# Shaping a minibinder against rice TGAL7

A phenylalanine at the start of a methionine-rich helix marked this binding site on the DOG1 domain of TGAL7, a rice transcription factor. A 66-residue minibinder was edited against it step by step, each time from the running best. All structures and binding effects were model predictions, and experiments might show something different.

Target: ASLFDLEYGRWVEEHSKLIFQLRAALNEQMADSQLQVFVNGAMAQHDELLSLKGAIARADIFHLLCGVWATPAERCFLWLGGFRPSEAIKVMLKQVEPLSEGQLMSIYELQQAAKGTEDALSHAMDGLQQSLSDTVAAPDVAAAGGFMGHMSLAMNKISAMEDIVRQADGLRQQTLHKLQHMLTIRQAARCFVAISDYFHRLRALSTLWVAR

Starting binder: SPVDLTPAEFIAIARFLLGYWTPDGGLDLDRAERDYLVLAARNGEPEFQRKFLEAIEVLRREQAAR

Predicted structure:
Amino acid sequence: ASLFDLEYGRWVEEHSKLIFQLRAALNEQMADSQLQVFVNGAMAQHDELLSLKGAIARADIFHLLCGVWATPAERCFLWLGGFRPSEAIKVMLKQVEPLSEGQLMSIYELQQAAKGTEDALSHAMDGLQQSLSDTVAAPDVAAAGGFMGHMSLAMNKISAMEDIVRQADGLRQQTLHKLQHMLTIRQAARCFVAISDYFHRLRALSTLWVAR
Amino acid sequence: SPVDLTPAEFIAIARFLLGYWTPDGGLDLDRAERDYLVLAARNGEPEFQRKFLEAIEVLRREQAAR
């Protein structure tokens, strides 16, 4: 397994431990200041994961995109190497109720903006993948600039794919940070628990896949 | 093509070379080769190693002719 695969596994384990503590803190009705420590930790763990994904995207974008580092069920829901922000909002929404009218409006606006960016990034990646395929299939002898020109063209397209993934990770990070600012500390705690529970259920479903 | 590469091999070389752009728009092919040989010593894929080194040599010749 690649170094990224090992680091991802460790991240999942550490994240599960923190979420267990956060859930316990919610159940024990700890003060907001104590909850804030755990919520800040959860956000920091997401920032750490995005940093790890940035590193693998630079080293091997195709490893990140193919998703062999994730369980089969998680892989079915990967979007550009991670969660789709608009789906994360959908998953957490019922779990953070009650919401004020202002919170609900802000969250729906965030979700709609995220969907727009998601669609644009998806279309750009689809185009780049087709364009790279076309470049690789084209004969060298007809290409301007010879072998180096042909190689440089492919290199530039792979670099552009890395940029798209970086933008997707930026959207993920911005979405989580904006949600944290829109929500009370107790709502934010429930938000992070809900998102973690969603991925935990996907991993548990993959266990049934493997057992077959 | 001056090097007989499958599409996957071509992409693998392109991906590796991304880290070796120079500011003038060329490639630091000496550093790329050195770094690759360190990695290849652990990997043991001699056919791809030959193709990679062949590709580097072609790139060197083209870059020198600029």

At the outset, the binder's first helix lay against the target's Val136, Met151, Met155 and Ile158, while its third helix covered the target's Phe147 and Met148.

1. With W21R and A55S in place, predicted binding rose sharply. In a binder loop, Trp21 had rested on the target's Ser152 and Met155; arginine kept the Met155 contact and hydrogen-bonded to the target's Asn156. Its long stem and polar tip plausibly suited this mixed surface, though the edits were not separated. Binder Ser55 touched the target's Phe147, as alanine had. Both replacements were kept.

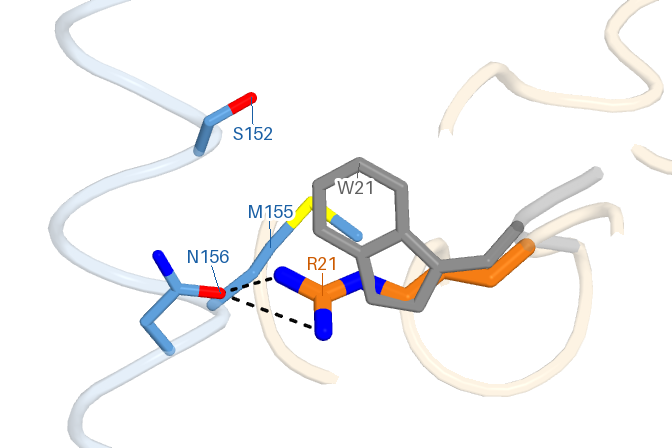
W21R beside the target's Ser152, Met155 and Asn156, with the old side chain gray, the new one orange and target residues blue. Here and below, any dashes link polar atoms that lie close in one sampled model; only those that persist from model to model count as bonds in the text.

2. Predicted affinity for the R61E variant stayed about the same. Neither side chain at this third-helix position made lasting contact with the target, which probably explained the indifference to charge reversal. Arginine was retained.

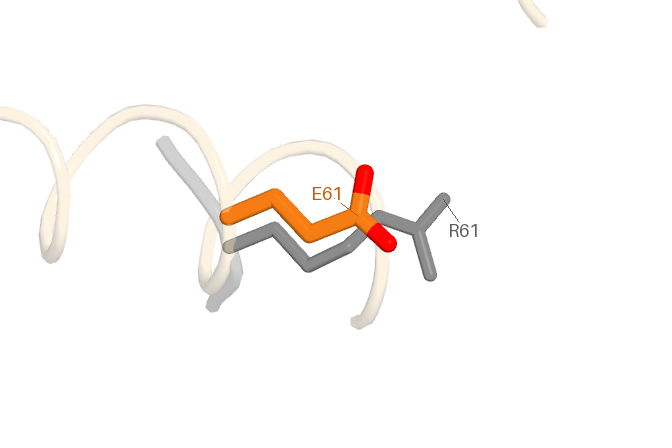
R61E, with no target residue close enough to draw.

3. For the binder carrying L59R, E62M and Q63I, modelled association was strongly disfavored relative to the running best. Binder Leu59 and Glu62 had covered the target's Phe147 and Met148, the glutamate hydrogen-bonding to their backbone, while binder Gln63 touched the methionine. The variant could not be placed reliably, so lost hydrogen bonds and a charge on a greasy patch were only possible causes. It was discarded.

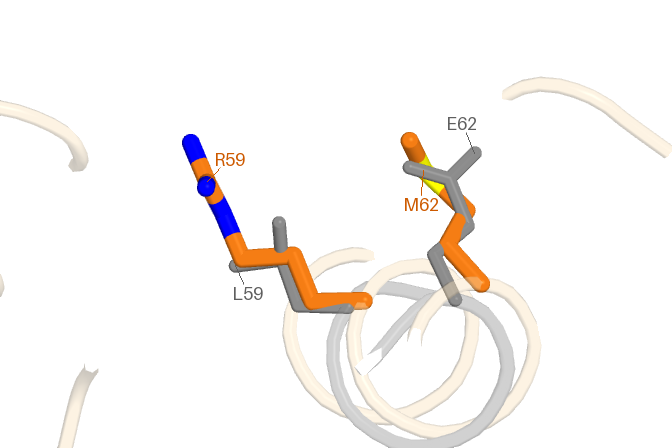
E62M and L59R, with the old binder laid onto the new pose and no target residue close enough to draw.

4. R15Q on the binder moved predicted binding up from the running best. This first-helix position gave up a salt bridge to the target's Asp60, but glutamine stayed against that residue and also met the target's Ile158. A shorter, neutral side chain may have fitted this partly nonpolar spot better. The replacement was carried forward.

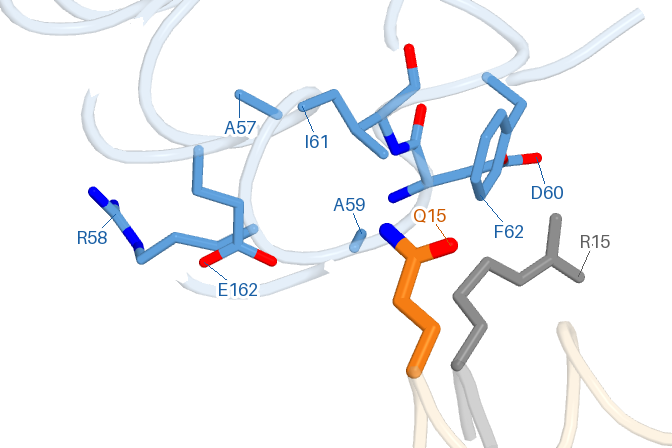
R15Q among the target's Arg58, Asp60, Phe62 and Glu162.

5. Q15I and R21D made what was predicted to be a much poorer binder than the running best. Binder Ile15 traded the target's Asp60 for Phe62, while binder Asp21 lost the hydrogen bond to the target's Asn156 and only grazed its Met155. Either lost polar partner could have mattered, and neither edit was kept.

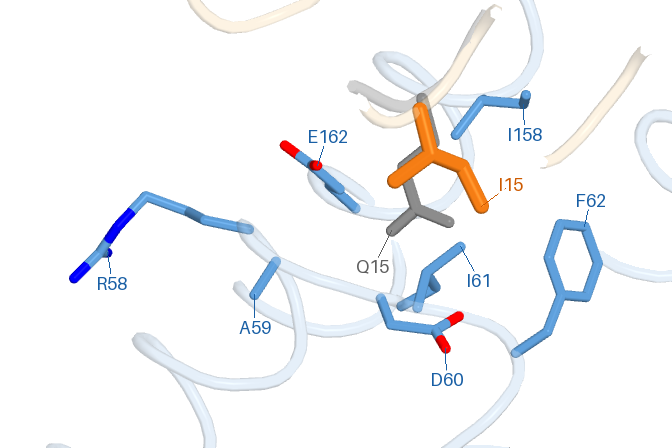
Q15I near the target's Asp60, Phe62 and Ile158.

6. With P2F, L18I and R21L in place, computed binding fell. Near the binder's amino terminus, Phe2 lost proline's contact with the target's Phe147. Binder Ile18 kept leucine's partners, the target's Met155, Ile158 and Ser159, but binder Leu21 could not hydrogen-bond to the target's Asn156. The set was dropped.

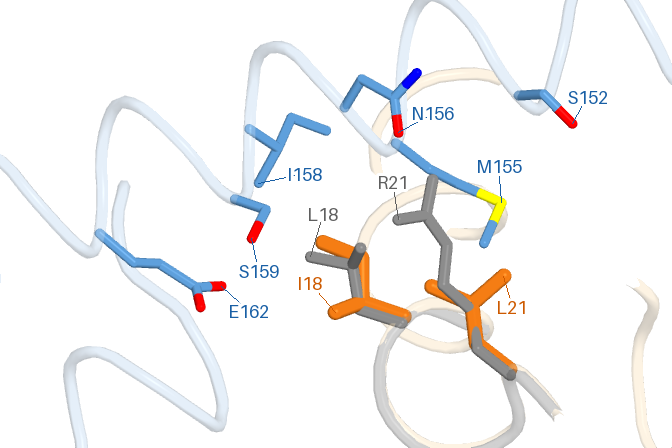
L18I and R21L along the target's Met155, Asn156, Ile158 and Ser159.

7. Predicted affinity for the variant with R21L alone went down. Leucine still lay on the target's Met155 but offered nothing to neighboring Asn156, suggesting that nonpolar contact was only part of arginine's contribution. The binder kept Arg21.

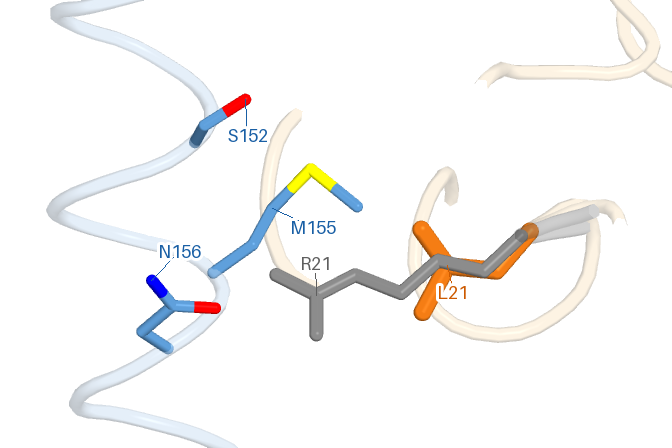
R21L beside the target's Ser152, Met155 and Asn156.

8. For the binder carrying Q49K, modelled association was on par with the running best. Neither glutamine nor lysine at this third-helix position engaged the target steadily, leaving the new charge without an evident partner. The edit was not adopted.

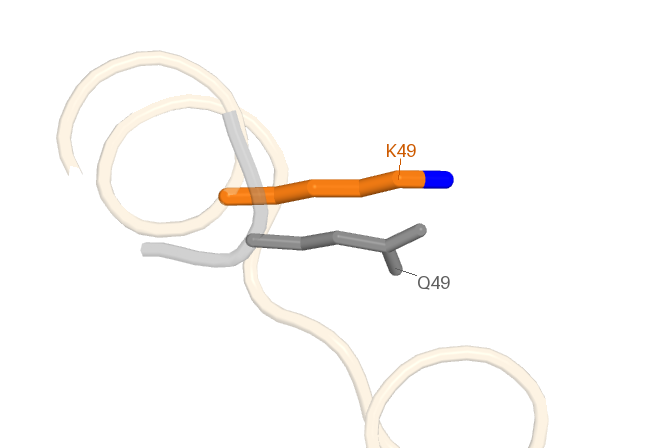
Q49K, with no target residue near enough to show.

9. A14I, R21S and L59I sent predicted binding far below the running best. The binder adopted a different pose, with its Ile14 against the target's Ala73, Cys76, Phe77 and Leu205, its Ser21 at target Arg201, and its Ile59 on target Leu205 and Leu208. Binder Ala14 had sat just against the target's Met151, Ala154, Met155 and Ile158, so isoleucine perhaps lacked room, though no edit was isolated. All were rejected.

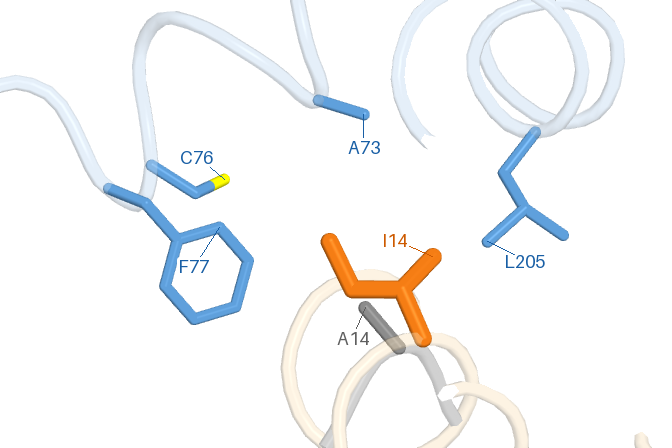
A14I near the target's Ala73, Cys76, Phe77 and Leu205, with the old binder laid onto the new pose.

10. I13V, S55Q and L59G gave a binder expected to be far poorer than the running best. Binder Val13 and Gln55 still reached the target's Met151 and Phe147, respectively, but binder Gly59 hardly met the target's Phe147 or Met148. The binder's Leu5 and Phe10 also lost contact with that ring. Glycine may have both thinned the packing and loosened the helix. Nothing was kept.

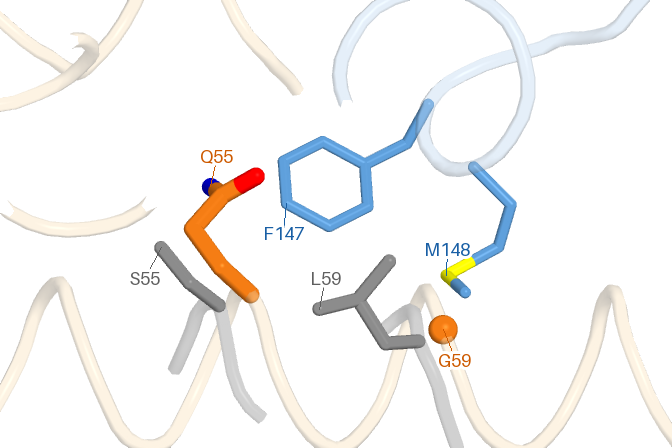
L59G and S55Q beside the target's Phe147 and Met148.

11. With Q15S in place, predicted binding fell. Glutamine had nestled against the target's Asp60 and Ile158, whereas serine merely brushed its Ala59 and Ile158. Polarity without reach seemed insufficient, and glutamine stayed.

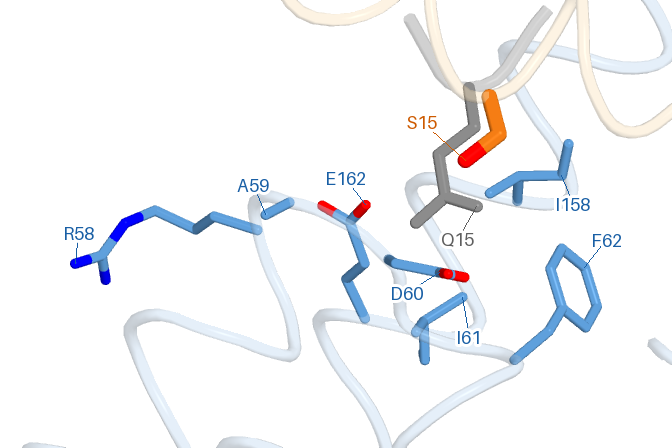
Q15S near the target's Ala59, Asp60 and Ile158.

12. Predicted affinity for the A14S and V58W variant went down. Binder Ser14 skimmed the same nonpolar residues as alanine, possibly burying its hydroxyl without a partner. In the third helix, bulky Trp58 met only the target's Phe147, as valine had. New hydrogen bonds from binder Gln15 to the target's backbone did not rescue the pair, which was dropped.

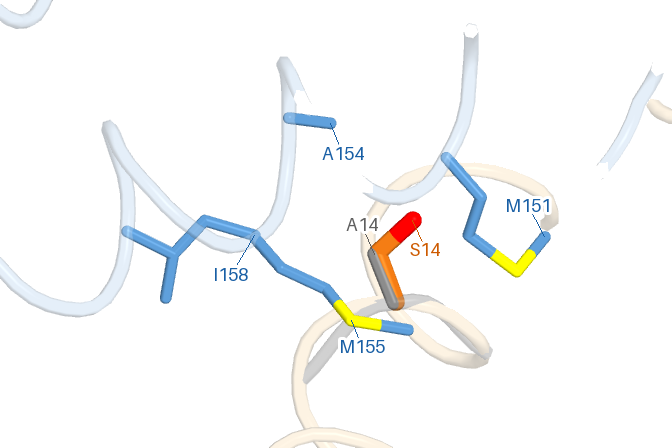
A14S facing the target's Met151, Ala154, Met155 and Ile158.

13. For the binder carrying S1G, G19R and Q49E, modelled association was slightly favored over the running best. In the binder's first helix, Gly19 had made no steady contact; arginine lay against the target's Arg58, hydrogen-bonded to its backbone and formed a salt bridge with the target's Glu162. Binder Gly1 only grazed target Asp140, and binder Glu49 stayed clear. Arginine offered the most visible explanation but was never tested alone. All three were carried forward.

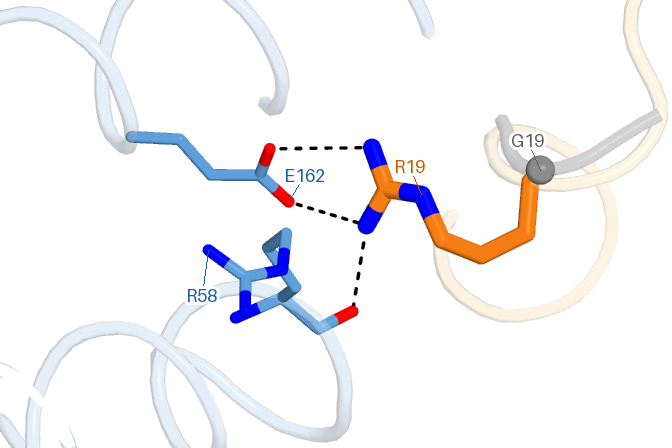
G19R with the target's Arg58 and Glu162.

14. S55V, L59A and A65R left predicted binding flat against the running best. Binder Val55 stayed on the target's Phe147, binder Ala59 left that ring but held target Met148, and binder Arg65 found no steady partner. Leucine was thus replaceable in this combination. The binder's Leu5 and Phe10 left the ring too, so those losses alone could hardly explain step 10. The set was not adopted.

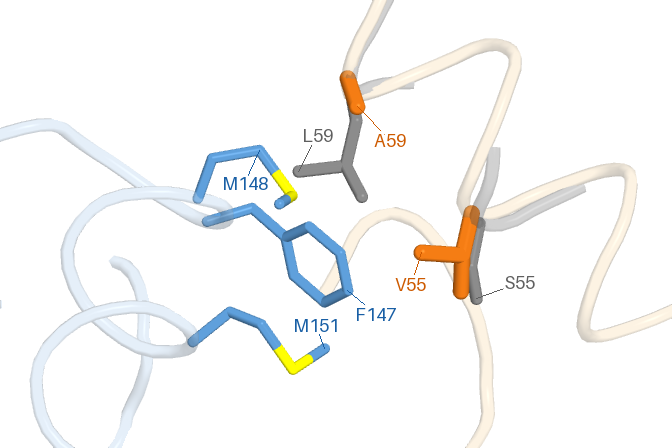
L59A and S55V near the target's Phe147, Met148 and Met151.

15. Q15R made what was predicted to be a slightly poorer binder than the running best. By now, glutamine hydrogen-bonded to the target's Asp60 and Ile61 backbone and touched its Phe62 and Ile158. Arginine restored the Asp60 salt bridge and bonded to the target's Ala59 backbone, but lost Ile61 and Ile158. As in step 4, fit appeared to outweigh charge pairing, and glutamine remained.

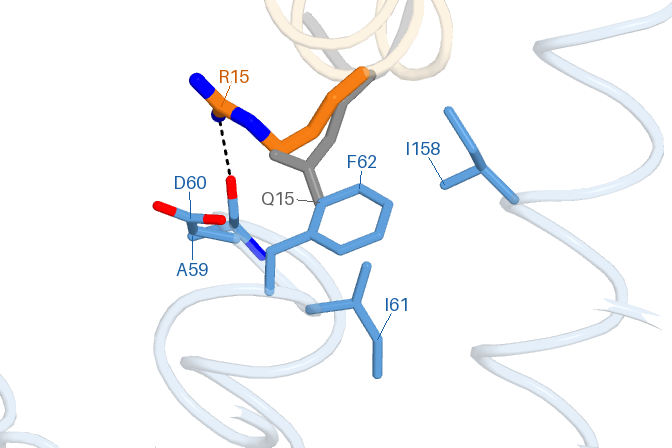
Q15R among the target's Ala59, Asp60, Ile61, Phe62 and Ile158.

16. With G1M, I11T and L29F in place, computed binding stayed level. Binder Met1 reached the target's Val141 and His150, and Phe29 in the binder's second helix reached target Met148. Binder Thr11, smaller and more polar than isoleucine, kept the target's Phe62 but lost its Leu132 and Val136. Gains and losses may have cancelled, and the edits were left out.

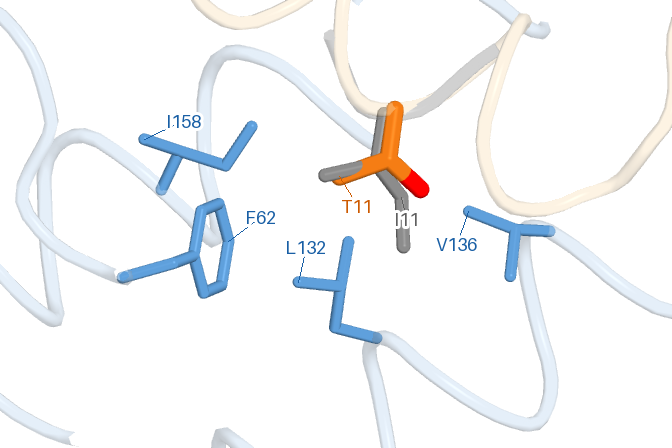
I11T near the target's Phe62, Leu132, Val136 and Ile158.

The best design came from step 13 and carried S1G, R15Q, G19R, W21R, Q49E and A55S. It was predicted to bind far better than the starting design, with a confidently modelled interface.

Final binder: GPVDLTPAEFIAIAQFLLRYRTPDGGLDLDRAERDYLVLAARNGEPEFERKFLESIEVLRREQAAR

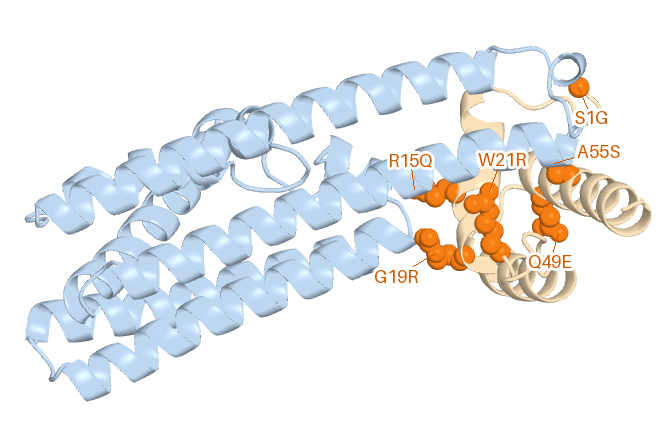
The final complex, with the target pale blue, the binder pale orange and side chains that differ from the start as orange spheres.

The predictions favored a nonpolar core with long polar side chains around it. The binder's Phe10, Ile11, Ile13 and Leu18 covered the target's greasy surface around Val136, Met151 and Met155. Its Val58 and Leu59 lay on the target's Phe147, while binder Glu62 hydrogen-bonded to the backbone there. At the edge, single replacements supported glutamine over serine or arginine at binder position 15, and arginine over leucine at 21. Binder Arg19 opposite the target's Glu162 had weaker support.

The changes to avoid, judged only from combined edits, were bulk or polarity at binder position 14, aspartate at 21, glycine or arginine at 59, and removal of the binder's Glu62. Changing the charge away from the interface, at binder positions 49 and 61, made little predicted difference.